Nanobody design against an Ignavibacteria RNA ribose methyltransferase protein

The target was an Ignavibacteria protein annotated as containing an RNA 2-O ribose methyltransferase substrate-binding domain. The site was mostly helical, with exposed leucines among charged side chains.

Target sequence: MITKAEMKYYSSLLKKNCRDEENKFLVEGEKLILEALSSRLECEVVICKKKFFDENDETVELLRKLVHRFEIISEKEFQKIQATVNSQGIVGVFKKKPTKASSNEIKGKLIAALEGINDPGNVGTIIRTADWFGVKEVLISNSCADIYNPKTIRASAGSFFHLTVIIDDNLIQSLDSFKNKGYKILCADITGKNIYHYKKSEKEVIVFSNEANGPSTELLNIAEERVTVPKKGMAESLNVASASAVILSELTKN

Starting nanobody: QVQLVESGGGLVQAGGSLRLSCAASGSDPYVILEGWYRQAPGKQRELVATILRNGVIVYADSVKGRFTISRDNAKNTVYLQMNSLKPEDTAVYYCRHLVTLRAAGLDYWGQGTQVTVSS

Residues are numbered sequentially along each chain, without an antibody numbering scheme. Every structure and every effect on binding here was computed, and none was measured.

At the start, the nanobody's framework and CDR2 lay along target residues D57 to L66. CDR1 and CDR2 reached target L34 to R40, CDR1 also met target D131 and H162, and CDR3 sat by target K31 and E35. This design was the first running best.

Trial 1. Y30I+T100H changed CDR1 and CDR3. Y30 had touched target H162 and hydrogen-bonded to D131, while T100 lay against target K31 and hydrogen-bonded to E35. As a result of the edits, predicted affinity was gained, and both were carried forward. I30 kept the H162 contact, and H100 hydrogen-bonded to both target E35 and D131 while resting against G158 and H162. Histidine's reach probably suited this acidic patch, though neither edit was tried alone.

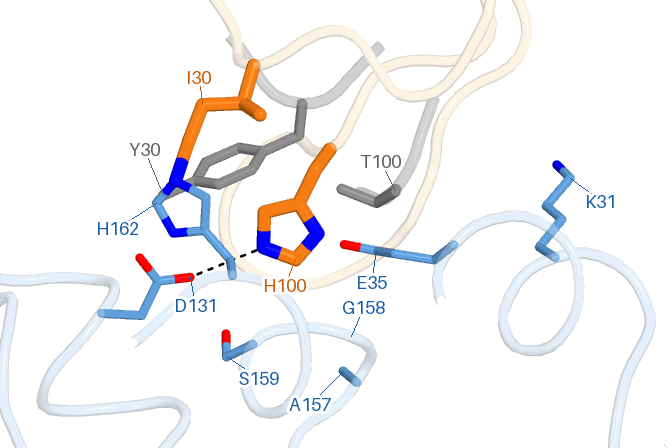
Y30I+T100H near target E35, D131, G158 and H162, with old side chains gray, new ones orange and target residues blue. Each close-up shows one of several predicted models, with close polar atoms joined by dashes; the text follows the consensus of the predictions, so the two can differ.

Trial 2. L98W enlarged a CDR3 leucine that touched target K31 and L34. Against the running best, the variant was predicted to bind more weakly and was dropped. W98 added target E30 to those contacts, but binder H100 lost its bond to target D131. The bulky ring may have nudged the loop out of position.

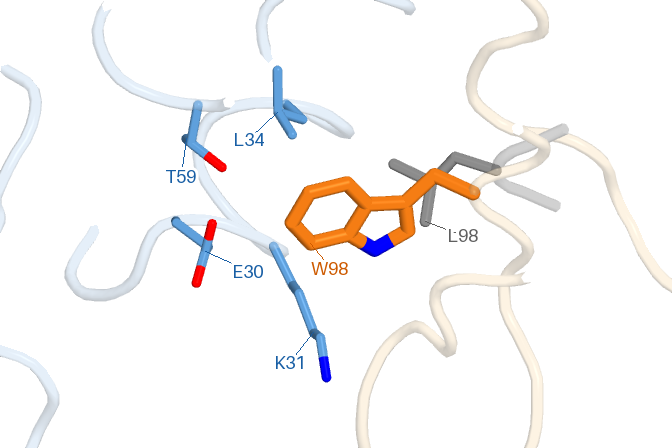
L98W beside target E30, K31 and L34.

Trial 3. L52Y replaced a CDR2 leucine nestled among target L37, S38 and L66. If this edit were made, modelled binding would be severely compromised, so it was rejected. The variant could not be placed reliably on the target. Tyrosine was probably too long for this largely hydrophobic spot.

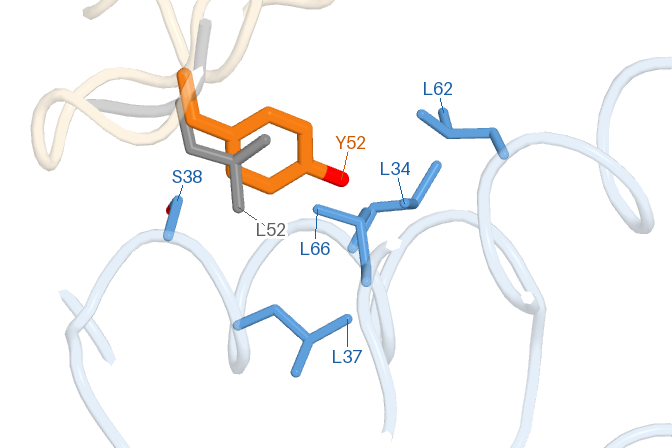
L52Y among target L37, S38 and L66.

Trial 4. T50H altered a CDR2 threonine resting on target L62. Introduced into the running best, it produced a large loss in predicted binding and was discarded. H50 still touched L62, so the contacts did not explain the loss. A larger polar ring may have fitted poorly against the leucine.

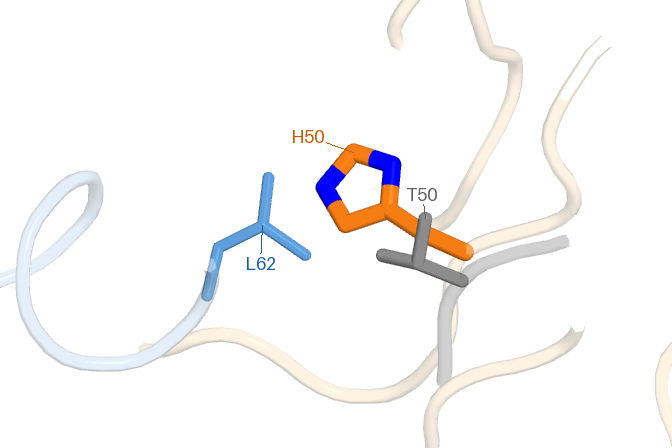
T50H next to target L62.

Trial 5. L98W+H100R changed the leucine on target K31 and L34 and the histidine bridging target E35 and D131. The computed call was worse, and neither edit was kept. W98 again reached target E30, while R100 only grazed K31 and made none of histidine's hydrogen bonds. Positive charge evidently did not guarantee pairing with the acids, although L98W had already fared worse alone.

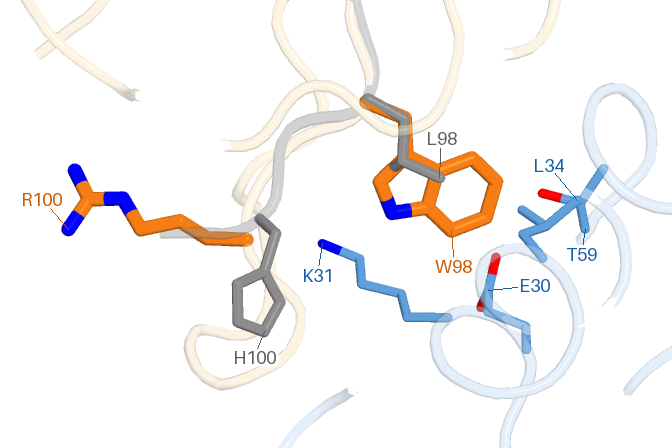
L98W+H100R near target E30, K31 and L34, with the old binder laid onto the new pose.

Trial 6. R102N replaced a CDR3 arginine that just brushed target R128. Predicted affinity rose as a result, and the edit joined the running best. N102 was similarly peripheral, while binder N54 gained contact with target R40. Removing a positive charge near R128 may have eased repulsion.

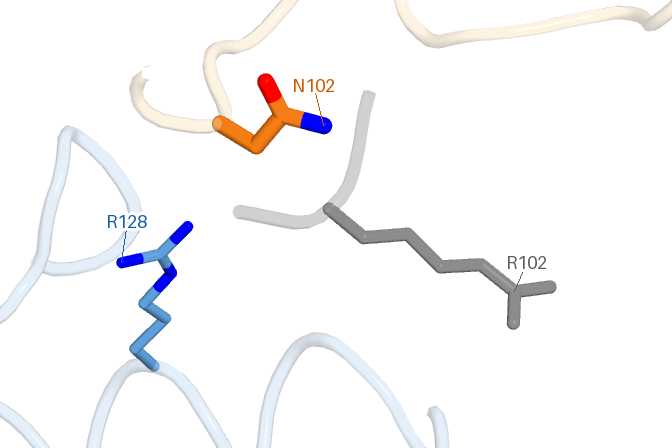
R102N near target R128, with the old binder laid onto the new pose.

Trial 7. E34M changed a binder CDR1 glutamate with no consistent target contact. The variant and the running best were predicted to bind about equally, so the glutamate stayed. M34 did not engage the target either, which probably explained the tolerance.

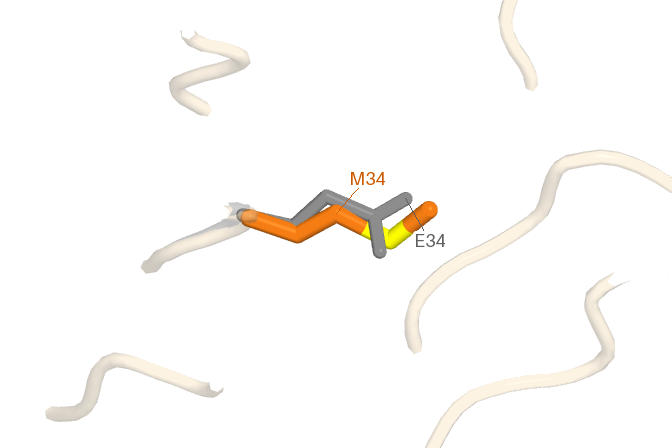
The binder's E34M edit, with no target residue close enough to draw.

Trial 8. L106H replaced a CDR3 leucine in marginal contact with target K31. Binding was expected to improve with this edit, and it was carried forward. H106 made no lasting target contact, and binder L98 and H100 lost their packing against target K31 and E35, respectively. The contacts did not account for the gain.

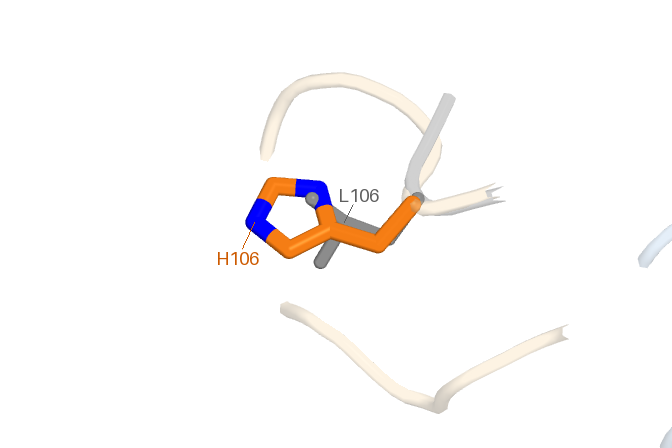
The binder's L106H edit, with no target residue within drawing range.

Trial 9. R53P+L98D replaced a CDR2 arginine hydrogen-bonded to target H162 and the leucine on target L34. In the running best, the pair produced a large predicted loss in binding and was set aside. D98 formed a salt bridge with target K31 but left L34. P53 skimmed target S38, and binder N54 lost its backbone hydrogen bond to that serine. Lost hydrophobic packing, proline's rigidity or both could have been responsible.

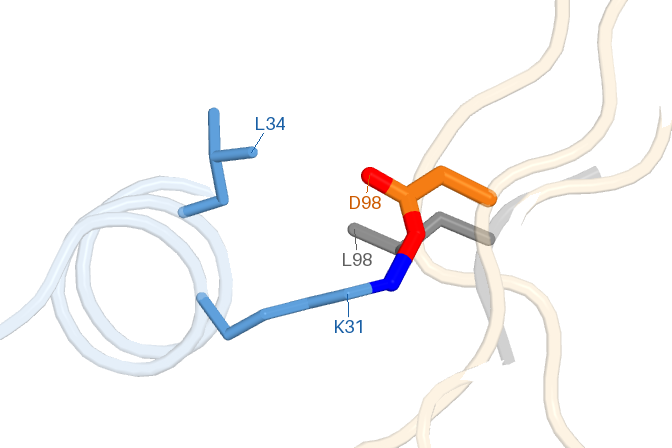
L98D beside target K31 and L34.

Trial 10. L33D+Y59F+L98F changed the CDR1 and CDR3 leucines touching target L34, plus a CDR2 tyrosine at the edge of target K65. The computed verdict was far worse, and all were dropped. No dependable bound arrangement emerged. Placing an acid against a hydrophobic surface was a plausible cause, but the edits could not be separated.

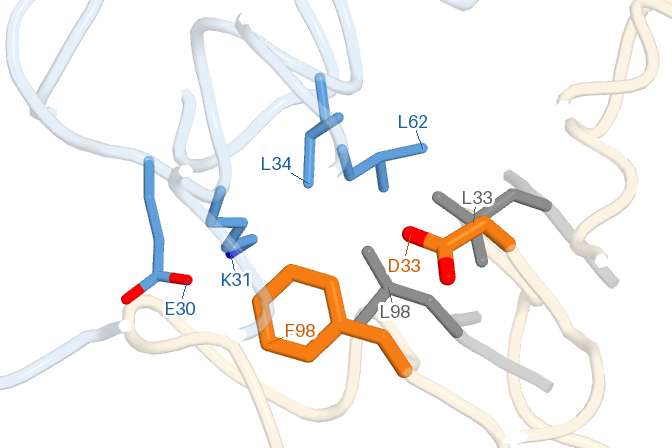
L33D+L98F near target K31, L34 and L62.

Trial 11. E34Q+H100I altered the noncontacting binder glutamate and the histidine, which now hydrogen-bonded to target E35, D131 and S159. Predicted affinity fell sharply, and the running best stood. Q34 stayed clear of the target, while I100 touched target E35 and H162 but had no side-chain group for hydrogen bonding. Since position 34 had tolerated methionine, losing histidine was the likelier cause.

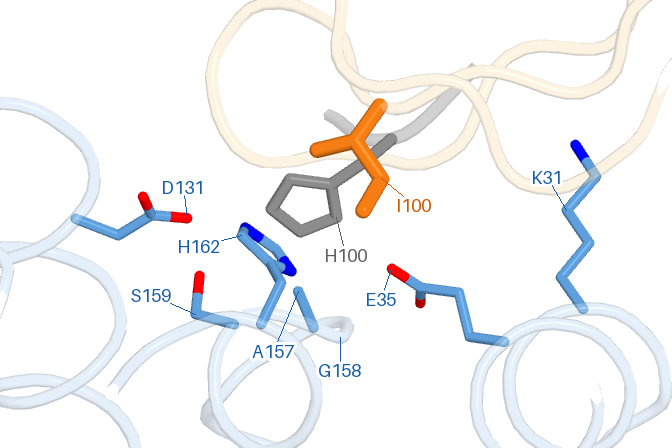
H100I among target E35, D131, S159 and H162.

Trial 12. V31I+R53G+G105R replaced the arginine bonded to target H162, along with a CDR1 valine and a CDR3 glycine that both lacked stable target contacts. This variant was predicted to bind more tightly and became the running best. I31 and G53 only skimmed target S38. R105 lay against target K31 and L32, formed a salt bridge with E35 and hydrogen-bonded to the A157 backbone. Binder A103 also gained a backbone hydrogen bond to target R128. Arginine's long stem and charged tip probably contributed most, though that edit was not isolated.

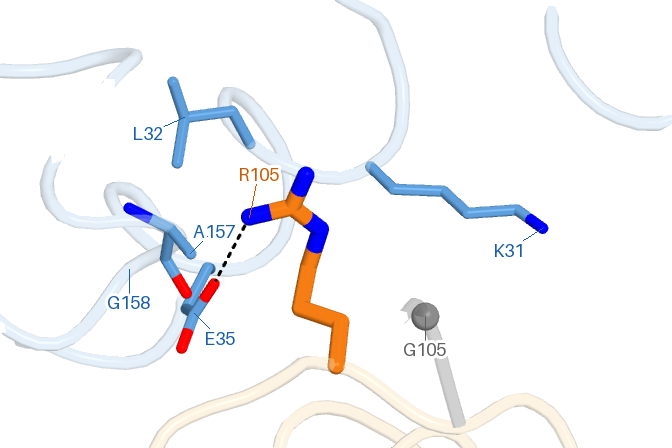
G105R among target K31, L32, E35 and A157, with the old binder laid onto the new pose.

Trial 13. A103Q+R105S changed the CDR3 alanine against target R128, D131 and W132, and the arginine paired with target E35. With these edits, binding was expected to suffer, so neither was adopted. Q103 kept R128 and W132 but left D131. S105 scarcely reached its neighbors, and binder D107 lost its salt bridge to target K31. Serine was probably too short to do arginine's work, although glutamine may have shared the blame.

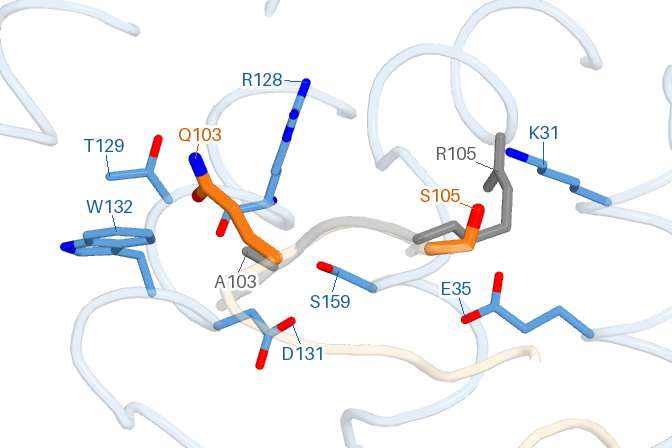
A103Q+R105S near target K31, E35, R128, D131 and W132.

Trial 14. A103L alone enlarged the alanine touching target R128, D131 and W132. It produced a large loss in modelled binding and was rejected. L103 retained those contacts, but binder H100 lost its bond to target D131 and its packing against S159. Glutamine had not disrupted these, so leucine's branched shape, more than size alone, may have disturbed the loop.

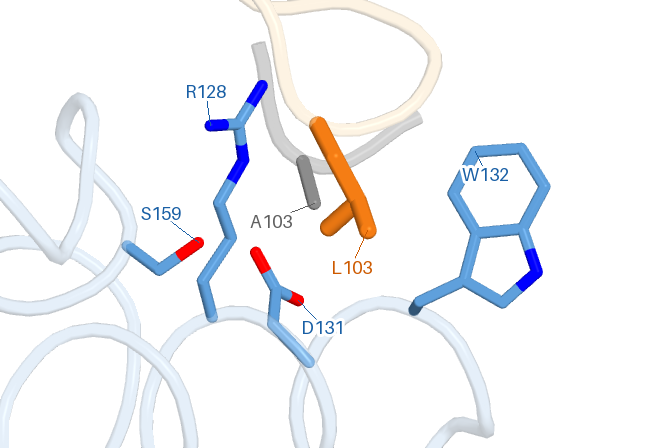
A103L beside target R128, D131, W132 and S159.

Trial 15. G53P+N102D+R105Y changed the glycine near target S38, the asparagine now against target W132 and the arginine paired with target E35. The predicted result was worse, leaving the running best unchanged. P53 and D102 kept their predecessors' contacts. Y105 filled much of arginine's space and hydrogen-bonded to E35, but the salt bridge disappeared, as did binder H100's bond to E35. Weaker pairing with that acid was a plausible cause, though the other edits may have contributed.

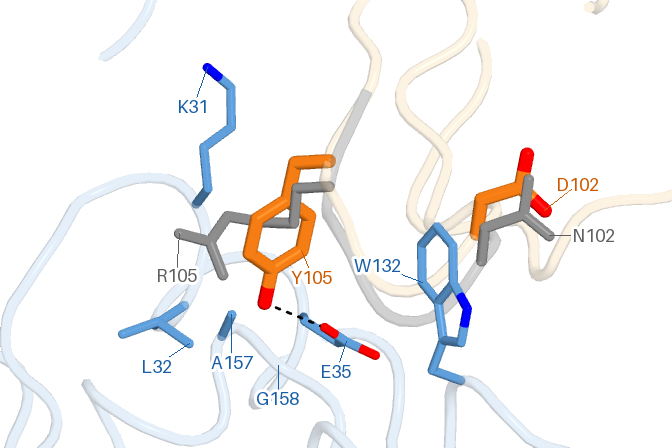
N102D+R105Y near target K31, L32, E35, W132 and A157.

The overall best came from trial 12 and carried Y30I+V31I+R53G+T100H+R102N+G105R+L106H. It was predicted to bind far better than the start, with a confidently modelled interface.

Final nanobody: QVQLVESGGGLVQAGGSLRLSCAASGSDPIIILEGWYRQAPGKQRELVATILGNGVIVYADSVKGRFTISRDNAKNTVYLQMNSLKPEDTAVYYCRHLVHLNAARHDYWGQGTQVTVSS

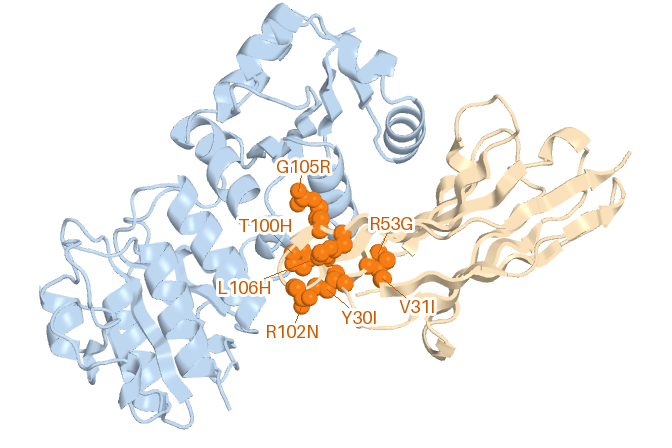
The final complex, with the target pale blue, the binder pale orange and side chains that differ from the start as orange spheres.

For this target, the predictions favored compact side chains on the leucine-rich surface: binder T50 on target L62, L52 against target L37 and L66, and L98 on target L34. Binder I32, L33, L47 and V58 extended that packing, and the framework's R45 and D61 formed salt bridges with target E58 and K65, though none of these was tested alone. In CDR3, the predictions favored histidine at 100 to bridge target E35 and D131, and arginine at 105 to pair with E35, both on evidence from combined edits. They also favored neutral asparagine over arginine at 102 and a small alanine at 103 near target R128 and W132, and histidine at 106 for reasons that remained unclear. They argued against rings at binder positions 50, 52 and 98, leucine at 103, and changes that stripped away CDR3's polar contacts with target E35 and D131.